# Reshaping a minibinder against a Campylobacter coli oxidoreductase

Target, an SDR family NAD(P)-dependent oxidoreductase from Campylobacter coli (possibly a single domain): MVINASDQCFVGKPNSFAYGLTKGALGQITKSLSLDLAPKIRINAVCAGTIKTPMAERLFQDFANITHGGNTDFYWQNEAEKYPLKKVGQANEVAELIYFLASPKASFITGGLYLIDGGLTAGIPH

Starting binder, 91 residues: LHLVIPLNGPPGPFFFIVDLGGGVIMVITRNPNDDDDDDDDDDDDDAEDVRLMVEAMEKLIEELAQYDSEEAREMLASARRFHAAFVAEYQ

The two are predicted to dock like this:
């Protein structure tokens, strides 16, 4: 049986993040689900920052066509500067985390909320 | 809507990736049970996996519905679309 999340699981809008639902609330939801469904199901959440995907590239291309003569480097550089690591994430980096969490190697991991956001949210929220 | 199954290596857990939007991805993994290694018809195992996934999605929907924010409503809408599509596919 093959069930796939849509390609949109890696689509980030520029500056998108789940700010209205706090990481505390997501953590509580993840923990509650994991306890309700253990031991047959493990549940973990991944919270990603901006990820360079075909959808995100298309969005930045649309903005650049309006504002910077089709040059997307401005938007990617501005986005990268927001992160302590000074880069945006790559789709394969997020996929590696998801694959690890789904694999038997993570068999003792459930109820976790995992940030892959270049350090963006490690500071004090502003 | 896809369950990603590892193509190489020993039989691994089945898992589902649920994109809730806003950079939030729920990774839901079926732990293999003790009777999953026989070579019989595995229709019962597939049906249990579907049932457990439906239960997981229903609980996620119930939890998200308790929050009153624009982002929670967007995640709830995404979870409801995923749940409806999944149930329709496997009824």
């Amino acid at each position: 049986m093959v069930i796939n999340a849509s390609d949109q699981c890696f689509v980030g809008k520029p500056n998108s993040f789940a700010y209205g639902l706090t990481k505390g609330a997501l953590g509580q939801i993840t923990k509650s689900l994991s306890l309700d469904l253990a031991p047959k199901i493990r549940i973990n959440a991944v919270c990603a920052g901006t990820i360079k995907t075909p959808m995100a590239e298309r969005l930045f291309q649309d903005f650049a066509n309006i504002t910077h003569g089709g040059n997307t480097d401005f938007y990617w550089q501005n986005e990268a500067e927001k992160y302590p690591l000074k880069k945006v994430g790559q789709a394969n980096e997020v996929a590696e985390l998801i694959y690890f969490l789904a694999s038997p190697k993570a068999s003792f991991i459930t109820g976790g909320l995992y940030l892959i956001d270049g350090g963006l949210t490690a500071g004090i929220p502003h | 809507l896809h369950l990603v199954i590892p193509l190489n290596g020993p039989p691994g857990p089945f898992f589902f990736i649920v994109d809730l939007g806003g950079g939030v991805i729920m990774v839901i993994t079926r732990n293999p049970n003790d009777d999953d290694d026989d070579d019989d018809d595995d229709d019962d195992d597939d049906a249990e996996d579907v049932r457990l996934m439906v239960e997981a999605m229903e609980k996620l929907i119930e939890e998200l519905a308790q929050y009153d924010s624009e982002e929670a409503r967007e995640m709830l809408a995404s979870a409801r679309r995923f749940h409806a599509a999944f149930v329709a596919e496997y009824q």

The site centered on a target strand running from I41 to A48, which paired with the binder's second strand. On one side lay target I98, L101 and A102; on the other, a helical face bearing L26, I29, L33 and L37 met the binder's first helix. All structures and effects described here came from computation, with none measured by experiment. Each round started from the baseline, the best design up to that point.

## 1. Positions 29 and 59

The binder's T to W at position 29 came with K to F at 59. T29, in the paired strand, had contacted target R42 and A102, and K59 had touched target L37. Introducing these mutations sharply lowered predicted affinity, so the baseline stayed. No reliable pose emerged; tryptophan may have been too large for threonine's slot.

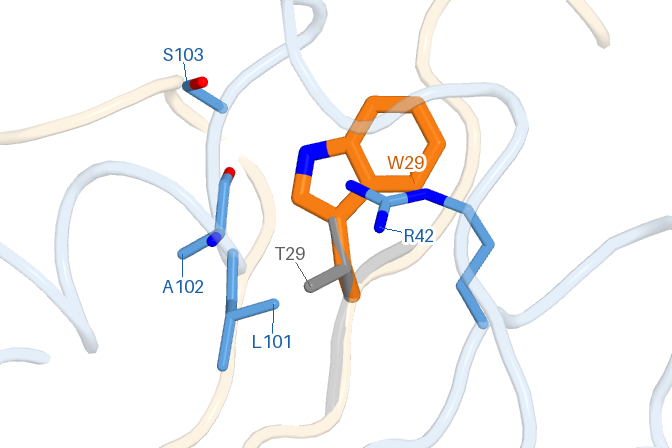
T to W at position 29 near target R42 and A102, with the old side chain gray, the new one orange and target residues blue. The close-ups each come from a single predicted structure, whose polar contacts are dashed; a bond that most other predictions lack is treated as absent in the text.

## 2. Positions 25, 50 and 72

I to A at position 25 joined V to L at 50 and A to K at 72. These had touched target F10 and I98, M1, and marginally L21, respectively. Following the mutations, the modeled complex was less stable and was set aside. The pose shifted and all three side chains lost contact. Binder A25 kept its backbone hydrogen bond to target V46, suggesting that strand pairing could not replace nonpolar packing.

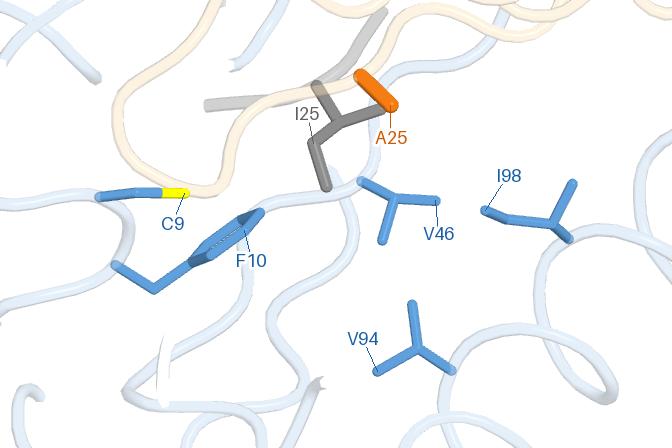
I to A at position 25, with target F10, V46 and I98.

## 3. Positions 15, 52 and 86

This round made F to M at positions 15 and 86, and L to F at 52. Binder F15 had rested on target A102, F86 on I3, and L52 on K40 and I41. As modeled, the set appeared to leave binding essentially unaffected and was not kept. Binder M15 added target M1, F52 retained only I41, and M86 lost contact, perhaps an even trade.

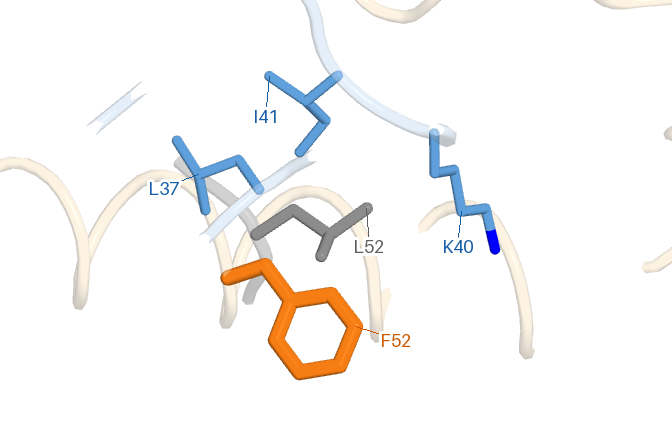
L to F at position 52, with target K40 and I41.

## 4. Positions 15, 26 and 64

F to L at position 15 accompanied M to L at 26 and L to F at 64. Binder F15 had met target A102, M26 had spanned I43 and A45, and L64 had grazed L21 and I29. Introducing them lowered predicted affinity, and they were dropped. Binder L15 held its contact, L26 lost target I43, and F64 reached target L26 and I29. The ring may have forced the accompanying shift in pose.

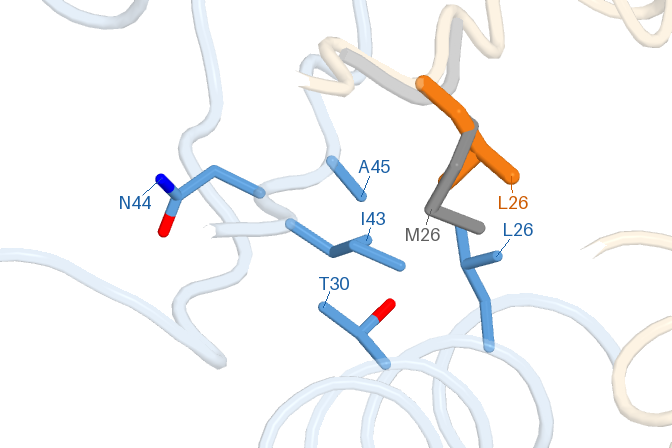
M to L at position 26, with target I43 and A45.

## 5. Positions 3 and 86

L to I at position 3 was paired with F to L at 86. Only F86 had a steady partner, target I3. Afterward the modeled complex was about equally stable, and the baseline stood. Neither new residue held a contact, so the packing from position 86 again looked dispensable.

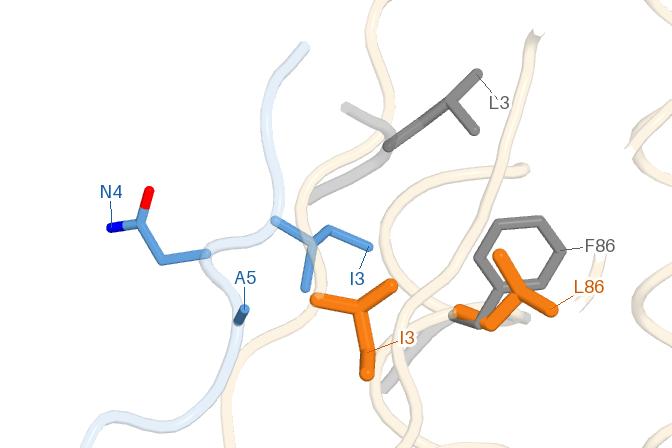
L to I at position 3 and F to L at 86 near target I3, with the old binder laid onto the new pose.

## 6. Positions 22 and 26

G to E at position 22, a loop site without steady contacts, came with M to I at 26, which had covered target I43 and A45. In the model, binding appeared little affected, and neither mutation was retained. Binder E22 only brushed target F17 and A18, while I26 kept both partners, consistent with isoleucine's fondness for strands.

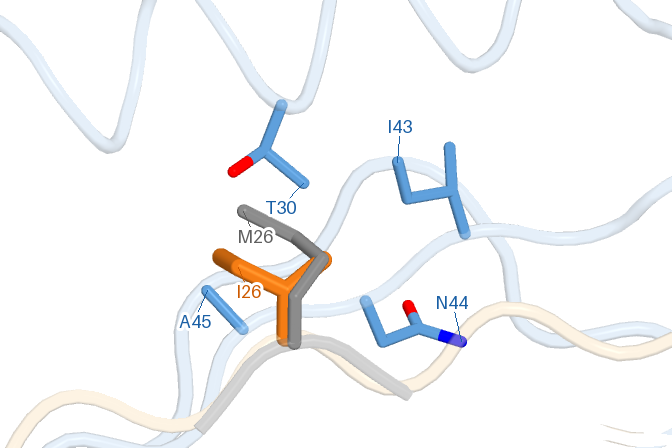
M to I at position 26, with target I43 and A45.

## 7. Positions 15, 29 and 55

The mutations were F to Y at position 15, T to Y at 29 and E to Y at 55. Binder F15 and T29 had shared target A102, T29 also meeting R42, while E55 had touched L37. Introducing the tyrosines greatly lowered predicted affinity, and they were discarded. Again no trustworthy pose formed with an aromatic at 29, which suggested crowding without isolating it.

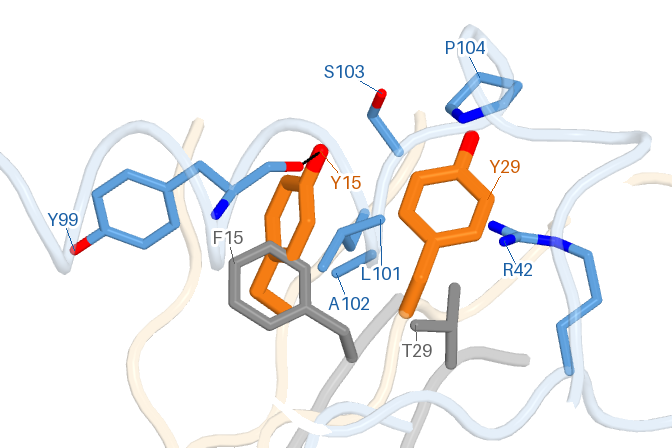
T to Y at position 29 and F to Y at 15, with target R42, Y99 and A102.

## 8. Positions 23, 49 and 56

G to K at position 23 joined D to Q at 49 and A to L at 56. Binder G23 had made a backbone hydrogen bond to target A48, A56 had grazed L37, and D49 had no steady partner. Following these mutations, the modeled complex was far less stable, leaving the baseline unchanged. Binder L56 reached target L37 and I43, but the pose moved and K23 lost the hydrogen bond. The loop may have needed glycine's backbone freedom.

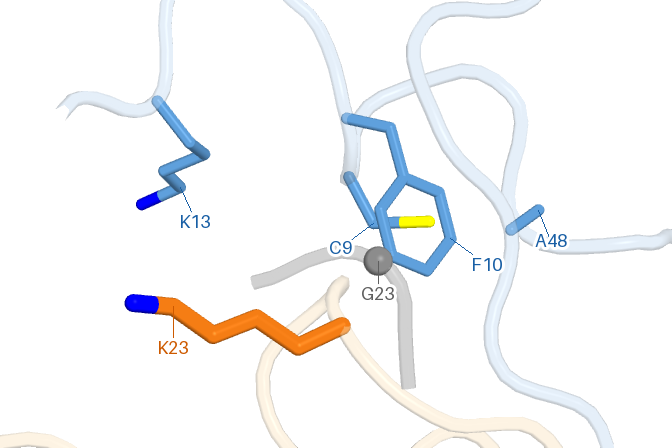
G to K at position 23, with target F10 and A48.

## 9. Positions 5, 9 and 25

I to Q at position 5 and G to R at 9, both without steady contacts, came with I to F at 25, which had packed against target F10 and I98. The modeled combination appeared to enhance binding and became the baseline. Binder F25 kept target I98 and the V46 backbone bond but lost F10, while Q5 and R9 remained unengaged. Elsewhere, binder I17 gained target Y99 and M53 gained I41. Subtle repacking may have helped, though no single mutation could be credited.

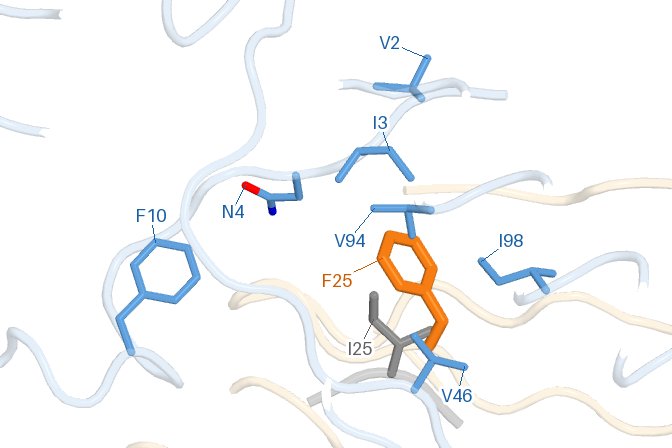
I to F at position 25, with target F10, V46 and I98.

## 10. Positions 30 and 31

R to L at position 30 accompanied N to Q at 31. Binder R30 had lain against target I41, and N31 had hydrogen-bonded to R42 and the backbones of P39 and K40. Introducing the pair raised predicted affinity, and both were carried forward. Binder L30 packed against target K40, while Q31 exchanged the P39 bond for one to the S107 backbone. Glutamine's longer reach could have helped, as could removing a positive charge near target K40 and R42.

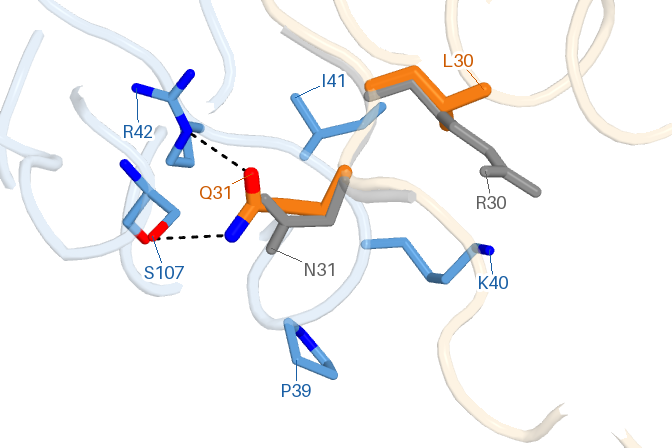
N to Q at position 31 and R to L at 30, with target K40, R42 and S107.

## 11. Positions 27 and 63

V to L at position 27 came with E to K at 63. Binder V27 had nestled among target I98, L101 and A102; E63 had touched I29 and L33, close to the like-charged D36. The resulting complex was computed to be about equally stable and was not adopted. Binder L27 traded target A102 for packing on N44, and K63 formed a salt bridge with D36 and a hydrogen bond to S32. Stripping water from these polar groups may have offset the gain.

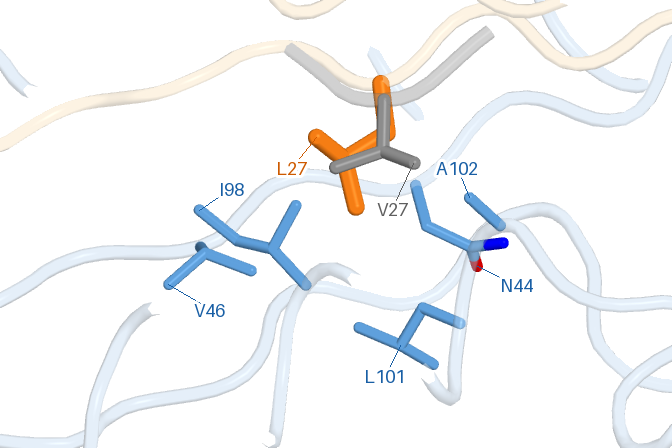
V to L at position 27, with target N44, I98, L101 and A102.

## 12. Positions 15 and 25

F to T at position 15 was combined with F to I at 25. The rings had contacted target Y99 and A102, and I98, respectively. Modeled binding appeared largely unaffected, so both phenylalanines stayed. In a shifted pose, binder T15 kept only target A102, while I25 reached C9, F10 and I98. This cast doubt on F25 as the sole source of the gain in round 9.

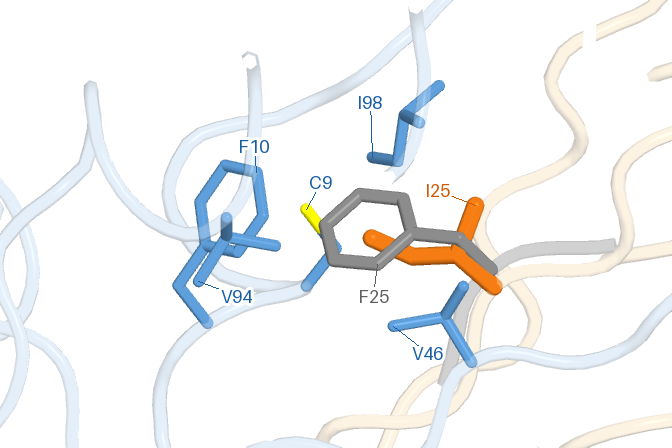
F to I at position 25, with target C9, F10 and I98.

## 13. Positions 17 and 63

I to L at position 17 joined E to K at 63. Binder I17 had touched target I98 and Y99, and E63 had lain on I29 and L33, near D36. Introducing them kept predicted affinity about level, and the baseline remained. Binder L17 swapped target Y99 for I3, and K63 again bridged to D36. Binder L30 and E55 lost contacts, possibly canceling any benefit.

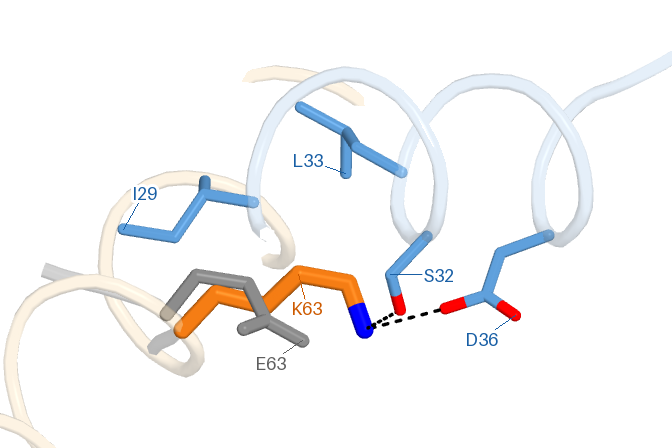
E to K at position 63, with target S32 and D36.

## 14. Positions 59 and 71

K to Q at position 59 came with E to N at 71. Binder K59 had rested on target L37, and E71 had skimmed A18 and L21. With these mutations the modeled complex was similarly stable, and neither was kept. Binder Q59 preserved its contact and N71 met target F17, suggesting that neither charge was essential.

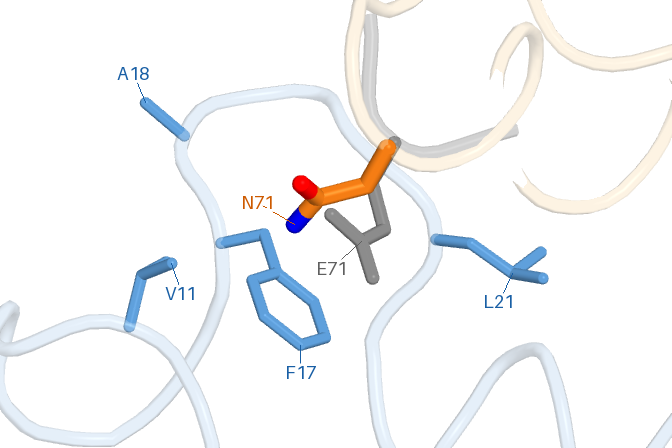
E to N at position 71, with target F17, A18 and L21.

## 15. Positions 4, 56 and 64

This round made V to I at position 4, A to V at 56 and L to K at 64. Binder V4 had no steady partner, A56 had touched target I41, and L64 had grazed L21 and I29. As modeled, the set appeared to impair binding severely and was rejected. The pose moved, V56 only brushed target L33, and I4 and K64 held no contacts. Binder L52, M53 and E55 lost theirs, as though added bulk or charge had unseated the helix.

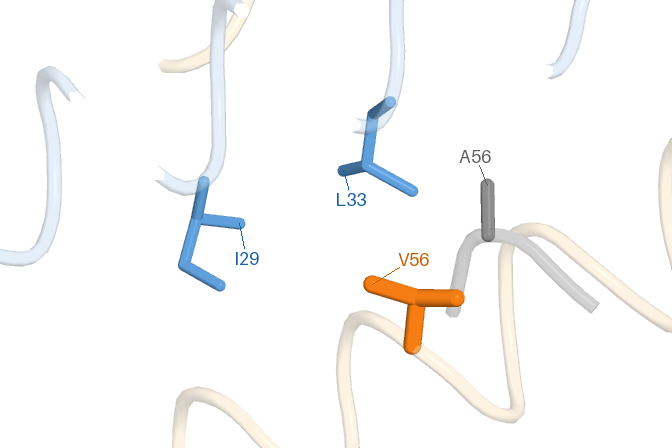
A to V at position 56 near target I29 and L33, with the old binder laid onto the new pose.

## 16. Positions 25 and 28

F to W at position 25 accompanied I to M at 28; the old side chains had met target I98 and I43, respectively. Introducing them roughly maintained predicted affinity, and the baseline held. Binder M28 kept its partner, and W25 spread across target V46, A48, V94 and I98. The patch seemed roomy, but filling it further brought no net gain.

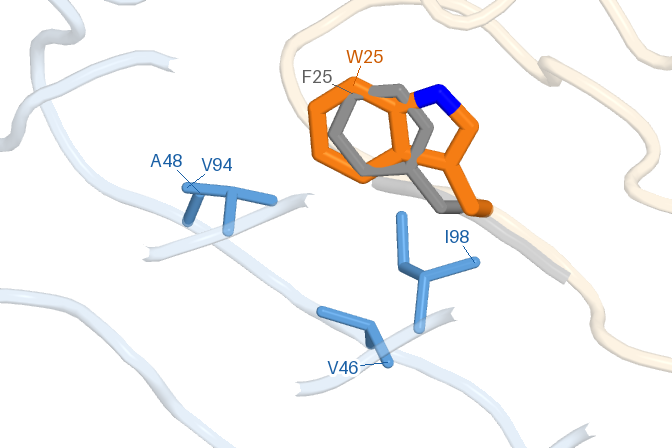
F to W at position 25, with target V46, A48, V94 and I98.

## 17. Positions 30 and 64

L to R at position 30 came with L to W at 64. Binder L30 had contacted target K40, and L64 had lightly touched L21 and I29. Following the mutations, the modeled complex was much less stable and was abandoned. Binder R30 returned to target I41, and W64 pressed against T22, L26 and I29 in a shifted pose. Either the ring's bulk or the restored charge could have been responsible.

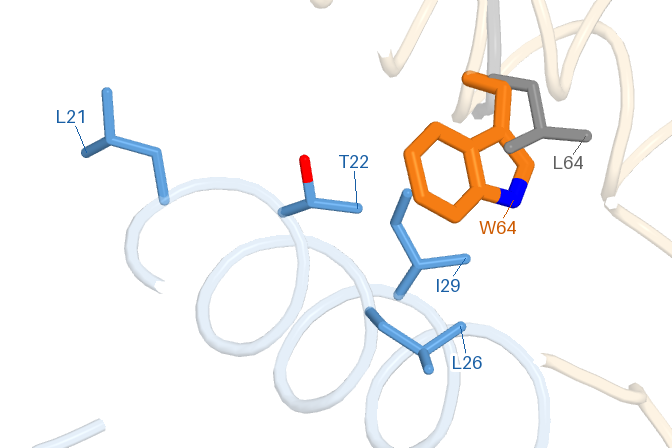
L to W at position 64, with target T22, L26 and I29.

## 18. Positions 23, 30 and 70

G to Y at position 23 joined L to F at 30 and E to I at 70. Binder G23 had bonded to the target A48 backbone, L30 had met K40, and E70 had no steady partner. In the model they appeared to impair binding heavily, and none was kept. The pose shifted, Y23 lost the backbone bond, and F30 and I70 were unengaged. Binder M26 and I28 also lost packing, suggesting a disturbed strand pairing.

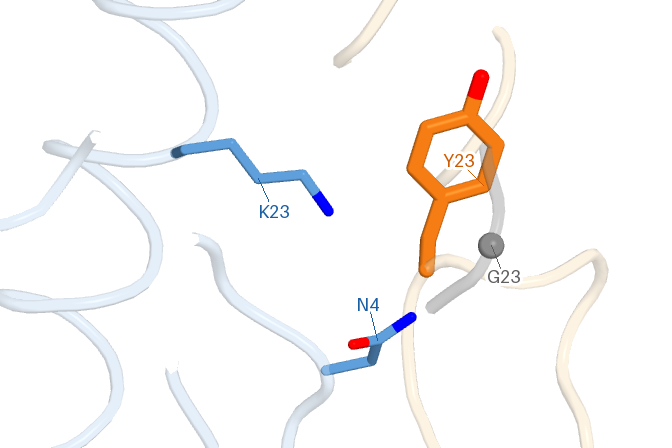
G to Y at position 23 near target N4 and K23, with the old binder laid onto the new pose.

## 19. Positions 12, 63 and 67

The mutations were G to E at position 12, E to K at 63 and Y to R at 67. Binder G12 had no steady contact, E63 had touched target I29 and L33, and Y67 had covered L21, A25 and I29. Introducing them left predicted affinity about the same, so they were not retained. Binder E12 remained unengaged, K63 bridged to target D36, and R67 traded L21 for a hydrogen bond to Q28. New polar bonds may merely have balanced lost packing.

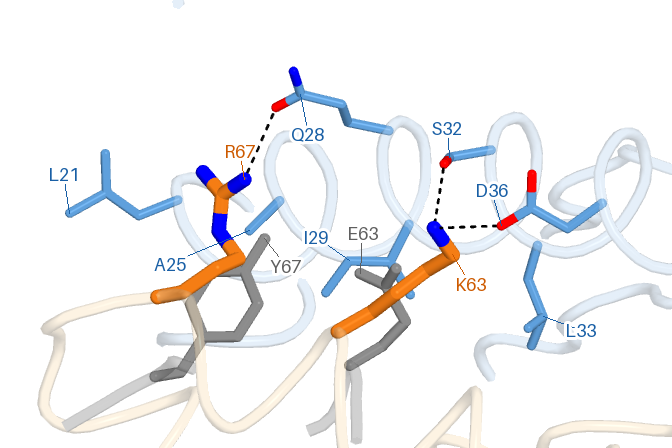
E to K at position 63 and Y to R at 67, with target Q28, S32 and D36.

## The resulting design

The best design came from round 10 and carried Q5, R9, F25, L30 and Q31. Its interface was confidently modeled, and its predicted binding was far better than that of the start.

Final binder: LHLVQPLNRPPGPFFFIVDLGGGVFMVITLQPNDDDDDDDDDDDDDAEDVRLMVEAMEKLIEELAQYDSEEAREMLASARRFHAAFVAEYQ

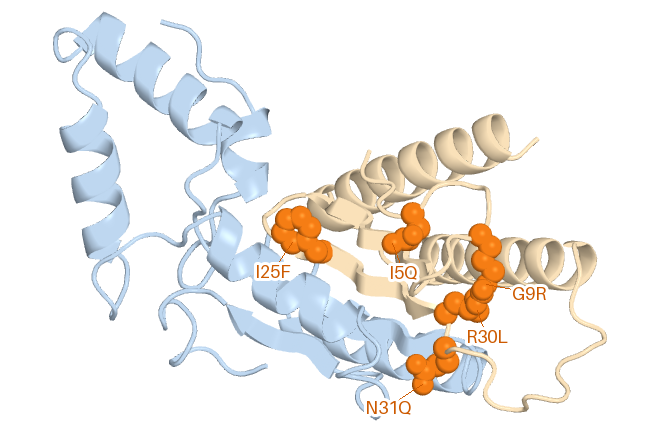
The whole final complex, with the target pale blue, the binder pale orange and side chains differing from the start as orange spheres.

## What this target wants

The predictions favored an intact strand pairing, with binder positions 23, 25, 27, 29 and 31 bonded to the backbones of target A48, V46, N44, R42 and K40. They favored a substantial hydrophobe at 25 against target I98, and aliphatic side chains at 17 and 27 on the same patch. Methionine or isoleucine suited 26 and 28, over target I43. Leucine at 30 with glutamine at 31 was favored as a pair, beside target K40 and R42.

On the target's helical face, the models retained nonpolar packing from binder L60, Y67 and M75, while a salt bridge from 63 to target D36 brought no net advantage. The predictions argued against replacing the binder's G23, placing aromatics at 29, shrinking 25 to alanine, enlarging A56, or putting a ring or lysine at 64. Each of those cautions rested on combined mutations, so the blame on any one position remained an inference.